Side-chain changes in a nanobody against a BLUF domain-containing protein

The target is a BLUF domain-containing protein from Rhodobacterales, and the binder is a nanobody of 121 residues. Nothing here has been measured: all structures and effects on binding are a model's predictions.

Target sequence: MNRLTLKATAAAGLSHQDIGKFINATRPHCRRGGVTGLMIREEDAVHFLLEGPEAELQEVTSRIRASGLFGQVLTAGEMPIRFRAFDRICLAYAKPGNLPEDMRREITMLTGLEFGLGSGLTFEQEFGPPALAA

Starting design: EVQLLESGGGEVQPGGSLRLSCAASGFTSLWSSTHWYRQAPGKQREWVSTIFLAGMTKYASSVKGRFTISRDNAKNTLYLQMSSLRAEDTAVYYCAKIKYNLETLTSNVYWGQGTLVTVKP

Residues are numbered sequentially along each chain, not by an antibody scheme. The starting design sets its three binding loops around the target helix that carries Asp102, Glu106, Met109 and Leu110. In CDR1, Ser33 hydrogen-bonds through its backbone to target Glu106, while Leu30 rests on Arg84 and Ala85 in a nearby target loop. CDR2 lays Phe52, Leu53, Ala54 and Met56 along the helix.

In CDR3, Tyr100 and Leu102 meet a largely nonpolar patch around target Phe86 and Met103. Framework residues, including Tyr37, Trp47 and Trp111, touch the target's C-terminal tail.

1. The Ser32Arg variant is predicted to lose affinity relative to the starting design. Ser32, in CDR1, only grazes target Glu106. Arginine might seem a natural partner for that carboxylate, but the variant has no reliable bound pose, so contacts cannot explain the loss. The long side chain may simply lack room.

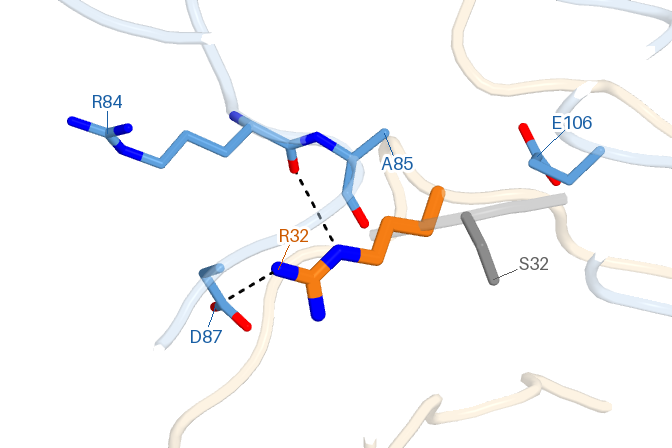
Ser32Arg beside target Arg84, Ala85, Asp87 and Glu106, with the old side chain gray, the new one orange and target residues blue. Throughout, dashed lines are the polar contacts of just the one model drawn; the description keeps to bonds found in a majority of the models.

2. In the model, Leu53Asn appears to compromise binding severely. Leu53, in CDR2, lies against target Ala85, Glu106 and Leu110, and its backbone hydrogen-bonds to Glu106. With asparagine, the binder cannot be placed with confidence. A polar amide is probably a poor substitute beside the target's alanine and leucine.

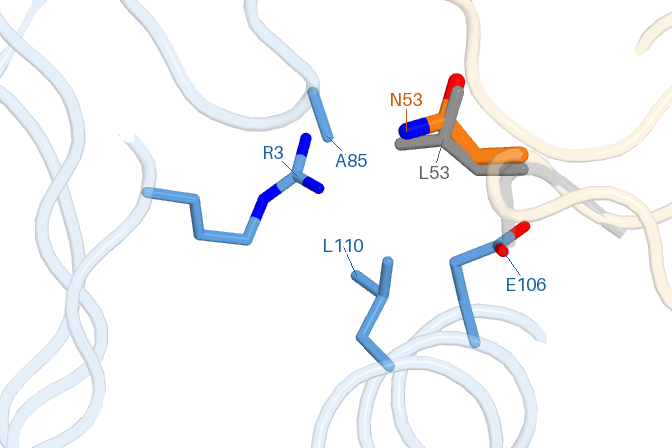
Leu53Asn, laid onto the earlier design's pose, with target Ala85, Glu106 and Leu110.

3. The Leu53Phe variant is predicted to be a much weaker binder than the current lead, still the starting design. Phenylalanine keeps the position nonpolar, yet no dependable pose emerges. The space between target Ala85 and Leu110 seems to select for shape as well, and a rigid ring may not fit.

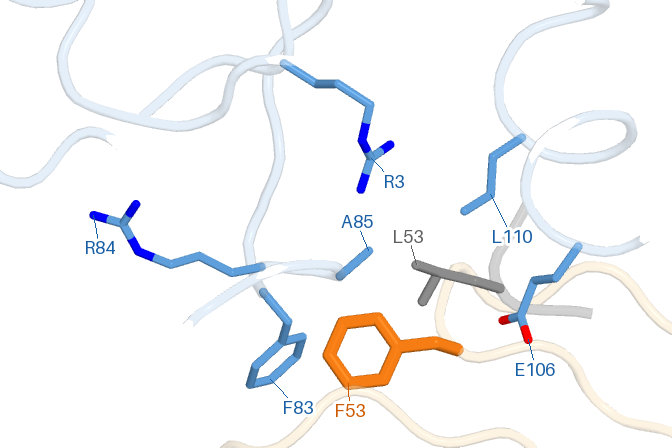
Leu53Phe among target Arg84, Ala85, Glu106 and Leu110.

4. For Phe52Tyr, the model expects binding to rise, and the variant becomes the current lead. The CDR2 ring keeps its contacts with target Glu106 and Met109 and now reaches Arg105 too. A ring with a polar tip plausibly suits this mix of charged and nonpolar side chains. Along the target's tail, binder His35 and Ile98 pick up Leu132 and binder Trp47 picks up Pro130, while binder Tyr37 leaves Pro129.

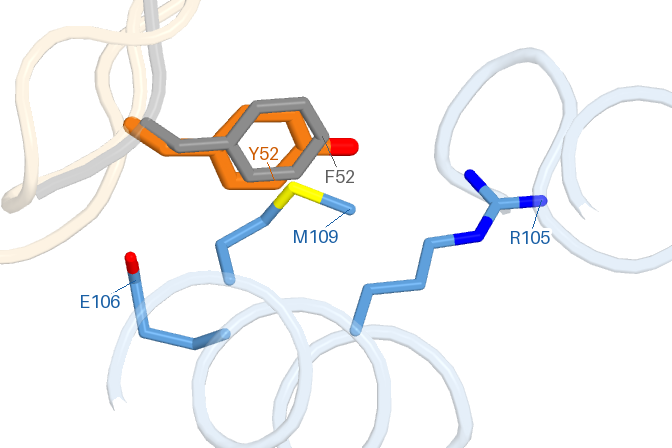
Phe52Tyr with target Arg105, Glu106 and Met109.

5. Ser33Val registers a steep drop in predicted affinity. In the current lead, this CDR1 serine holds target Glu106 through a backbone hydrogen bond, whereas the valine variant finds no convincing placement. A branched, nonpolar side chain may interfere with the carboxylate's close approach.

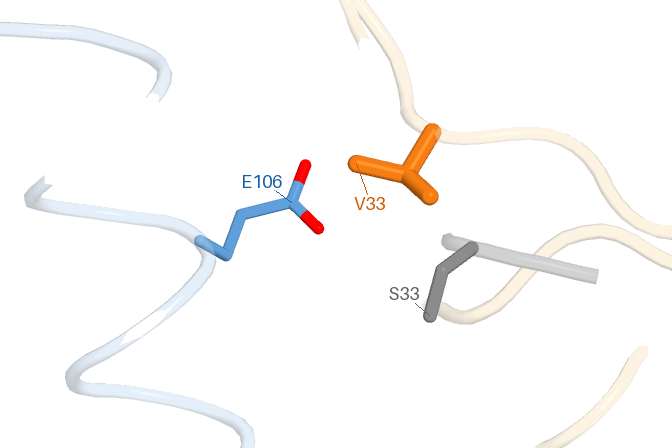
Ser33Val with target Glu106.

6. The predicted consequence of Ile98Lys is greatly weakened binding. Ile98, in CDR3, sits against target Asp102 and Leu132. Lysine could in principle pair with the aspartate, but no trustworthy pose supports this. The likely cost is a charge introduced where a nonpolar side chain had been packing.

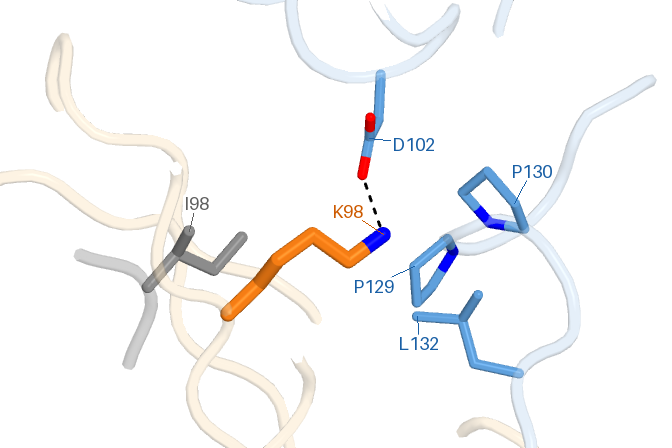
Ile98Lys with target Asp102, Pro129, Pro130 and Leu132.

7. The Ser33His variant is expected to lose affinity. Histidine touches target Asp102 and hydrogen-bonds to Glu106, but the backbone bond to Glu106 disappears, as does the contact between binder Trp47 and target Pro130. Taken with step 5, this suggests that a small polar residue fits best, and that a larger polar one compensates only in part.

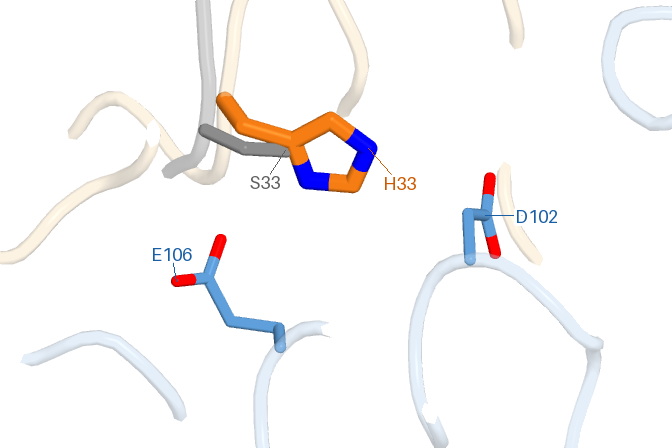
Ser33His with target Asp102 and Glu106.

8. As modelled, Ser29Val appears to impair binding heavily. In the current lead, Ser29 of CDR1 shares a main-chain hydrogen bond with target Arg84, and with valine the binder's position becomes uncertain. Valine has the same backbone groups, so the effect may be indirect, arising from its branching or its lack of a hydroxyl.

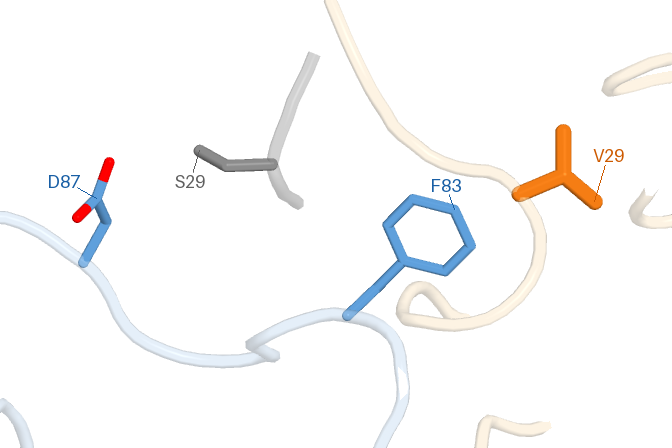
Ser29Val, laid onto the earlier design's pose, with target Phe83 and Asp87.

9. The Met56Gln variant is predicted to be a stronger binder than the current lead, and the change is carried forward with Phe52Tyr. Methionine at this CDR2 position merely leans on target Met109. Glutamine keeps that contact and adds a hydrogen bond to the Met109 backbone, while binder Lys58 gains contact with target Phe123. The benefit probably comes from an amide that offers similar reach and can also satisfy a main-chain polar group.

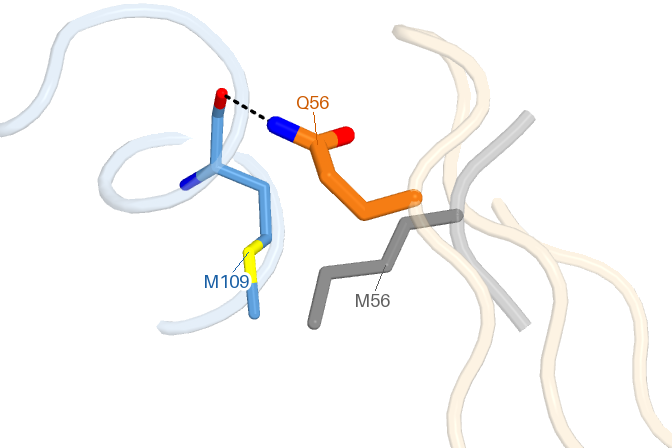
Met56Gln with target Met109.

10. For Asn108Thr, the model expects binding to hold, and the change is not kept. Neither residue at this CDR3 position makes a lasting contact with the target, which is consistent with the neutral result.

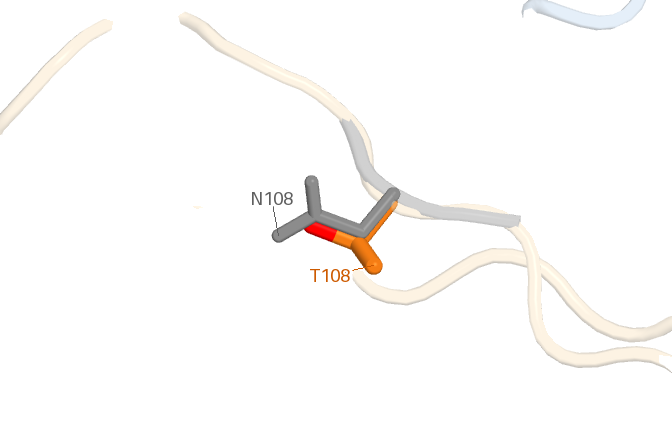
Asn108Thr, with no target residue near enough to be drawn.

11. Ser29Thr registers as about level in predicted affinity, and serine stays. In the current lead, Ser29 only brushes target Phe83, Arg84 and Asp87, and threonine brushes the first two. Because threonine is branched like valine but keeps a hydroxyl, lost polarity becomes the likelier explanation for step 8, although the two steps start from different leads.

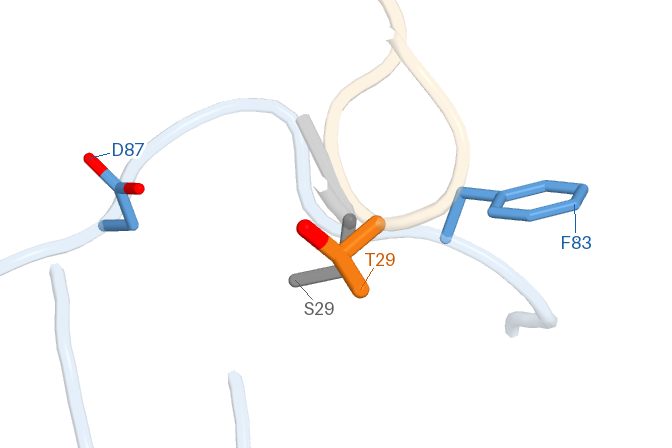
Ser29Thr with target Phe83 and Asp87.

12. The computed consequence of Gln56Trp is weakened binding. Tryptophan still rests on target Met109 but makes no hydrogen bond to its backbone. Binder Ala54 gains contact with target Leu110, while binder Lys58 loses target Phe123. As with methionine, packing alone seems to be worth less here than packing with a well-placed hydrogen bond.

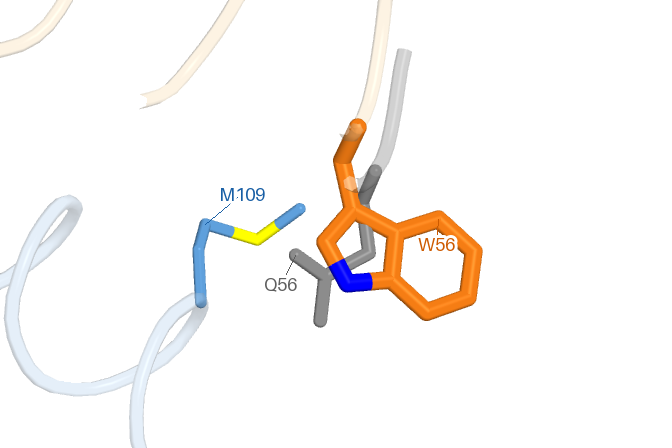
Gln56Trp with target Met109.

13. The Tyr52Thr variant is predicted to suffer a large loss of affinity. Tyrosine spans target Arg105, Glu106 and Met109, and the threonine variant settles into no clear pose. A hydroxyl on a short side chain apparently cannot replace the reach and broad face of the ring.

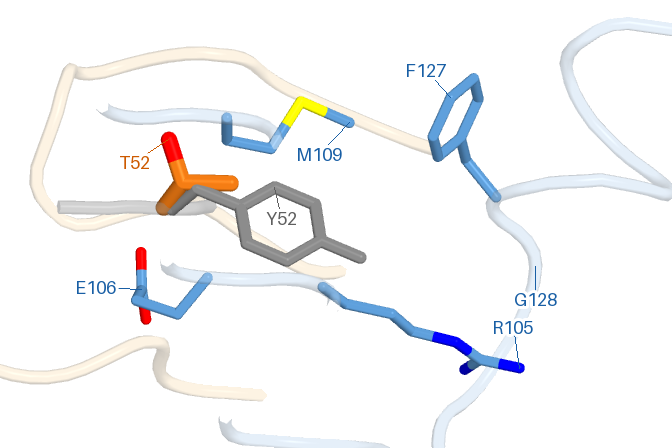
Tyr52Thr, laid onto the earlier design's pose, with target Arg105, Glu106 and Met109.

14. In the model, Tyr52Asp appears to compromise binding badly, again leaving no reliable pose. Aspartate might be drawn to target Arg105, but it removes the ring and brings a negative charge near Glu106. Both nonaromatic replacements fare poorly, which points to the missing ring as the shared cause.

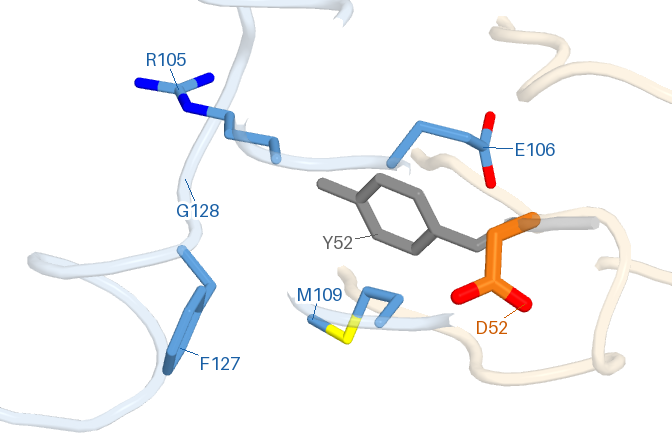
Tyr52Asp, laid onto the earlier design's pose, with target Arg105, Glu106 and Met109.

15. The Leu30Gly variant is predicted to be a stronger binder than the current lead, and replaces it. By this stage Leu30, in CDR1, only skims target Arg84, Ala85 and Asp87. Glycine uses its backbone to hydrogen-bond to Asp87 and to the main chain of Arg84. Binder Ser29 now contacts and hydrogen-bonds to Asp87 too, and binder Ser107 meets target Pro100. In exchange, binder His35 and Tyr37 let go of target Pro130, and binder Leu53 leaves target Ala85. Glycine's small size and flexibility probably let the two loops draw together.

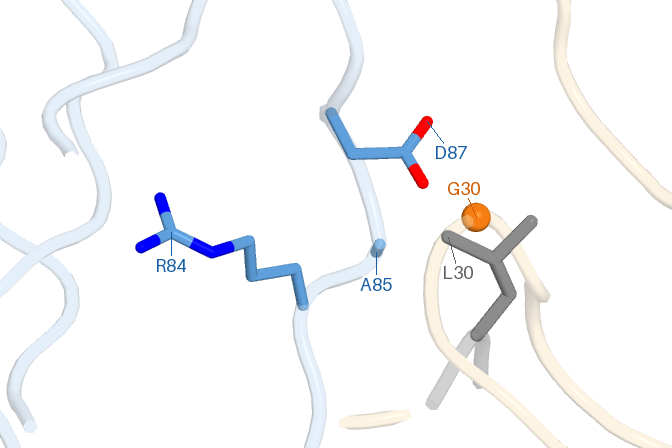
Leu30Gly with target Arg84, Ala85 and Asp87.

16. For Leu53Val, the model expects binding to fall, so leucine stays. Valine retains the backbone bond to target Glu106 and the packing against Glu106 and Leu110, and adds Ala85. Binder Tyr100 gains packing against target Asp102, while binder Ser107 loses target Pro100. These contacts do not explain the decline. Leucine may fill the space more snugly than the shorter valine, the polar asparagine or the bulkier phenylalanine.

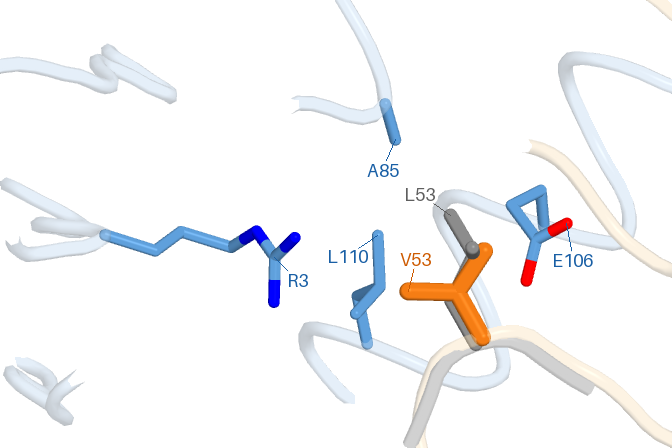
Leu53Val with target Ala85, Glu106 and Leu110.

The best design of the series is Leu30Gly/Phe52Tyr/Met56Gln. It is predicted to bind far better than the starting design, and its interface is modelled with confidence.

Final design: EVQLLESGGGEVQPGGSLRLSCAASGFTSGWSSTHWYRQAPGKQREWVSTIYLAGQTKYASSVKGRFTISRDNAKNTLYLQMSSLRAEDTAVYYCAKIKYNLETLTSNVYWGQGTLVTVKP

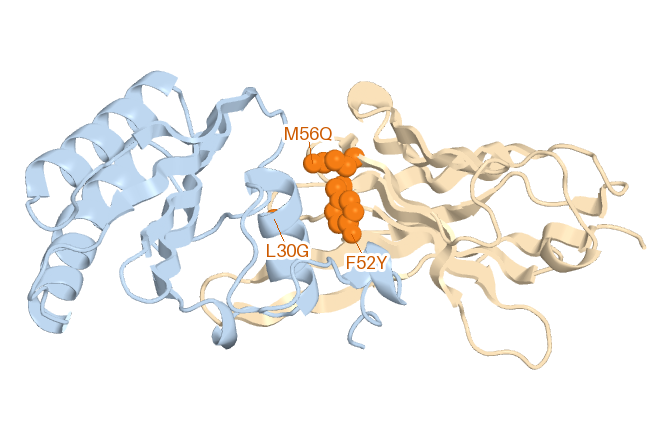
The whole final complex, with the target pale blue, the binder pale orange and the changes Leu30Gly/Phe52Tyr/Met56Gln as orange spheres.

Along the target helix, the predictions favor an aromatic ring at binder position 52, preferably tyrosine, with leucine at 53 and a glutamine at 56 that can reach the backbone of target Met109. They also favor serine at binder position 33, which joins Leu53 in hydrogen-bonding to target Glu106. Opposite the target loop from Arg84 to Asp87, they favor close polar contact over bulk, with glycine at binder position 30 and serine or threonine at 29.

In CDR3, isoleucine is preferred to lysine at position 98. Binder Tyr100 and Leu102 cover the patch around target Phe86 and Met103, binder Glu103 forms a salt bridge with target Arg88, and binder Ser107 hydrogen-bonds to target Asp102. Framework Trp47 and Trp111 hold the tail. No step varies these six residues, so their value is inferred from contacts alone.

The predictions argue against arginine at binder position 32, valine at 29 or 33, histidine at 33, tryptophan at 56, loss of the ring at 52, and a polar, aromatic or shorter residue at 53. An opposite charge nearby on the target is not enough to justify a charged side chain: at binder positions 32, 52 and 98, each such change lowers predicted binding.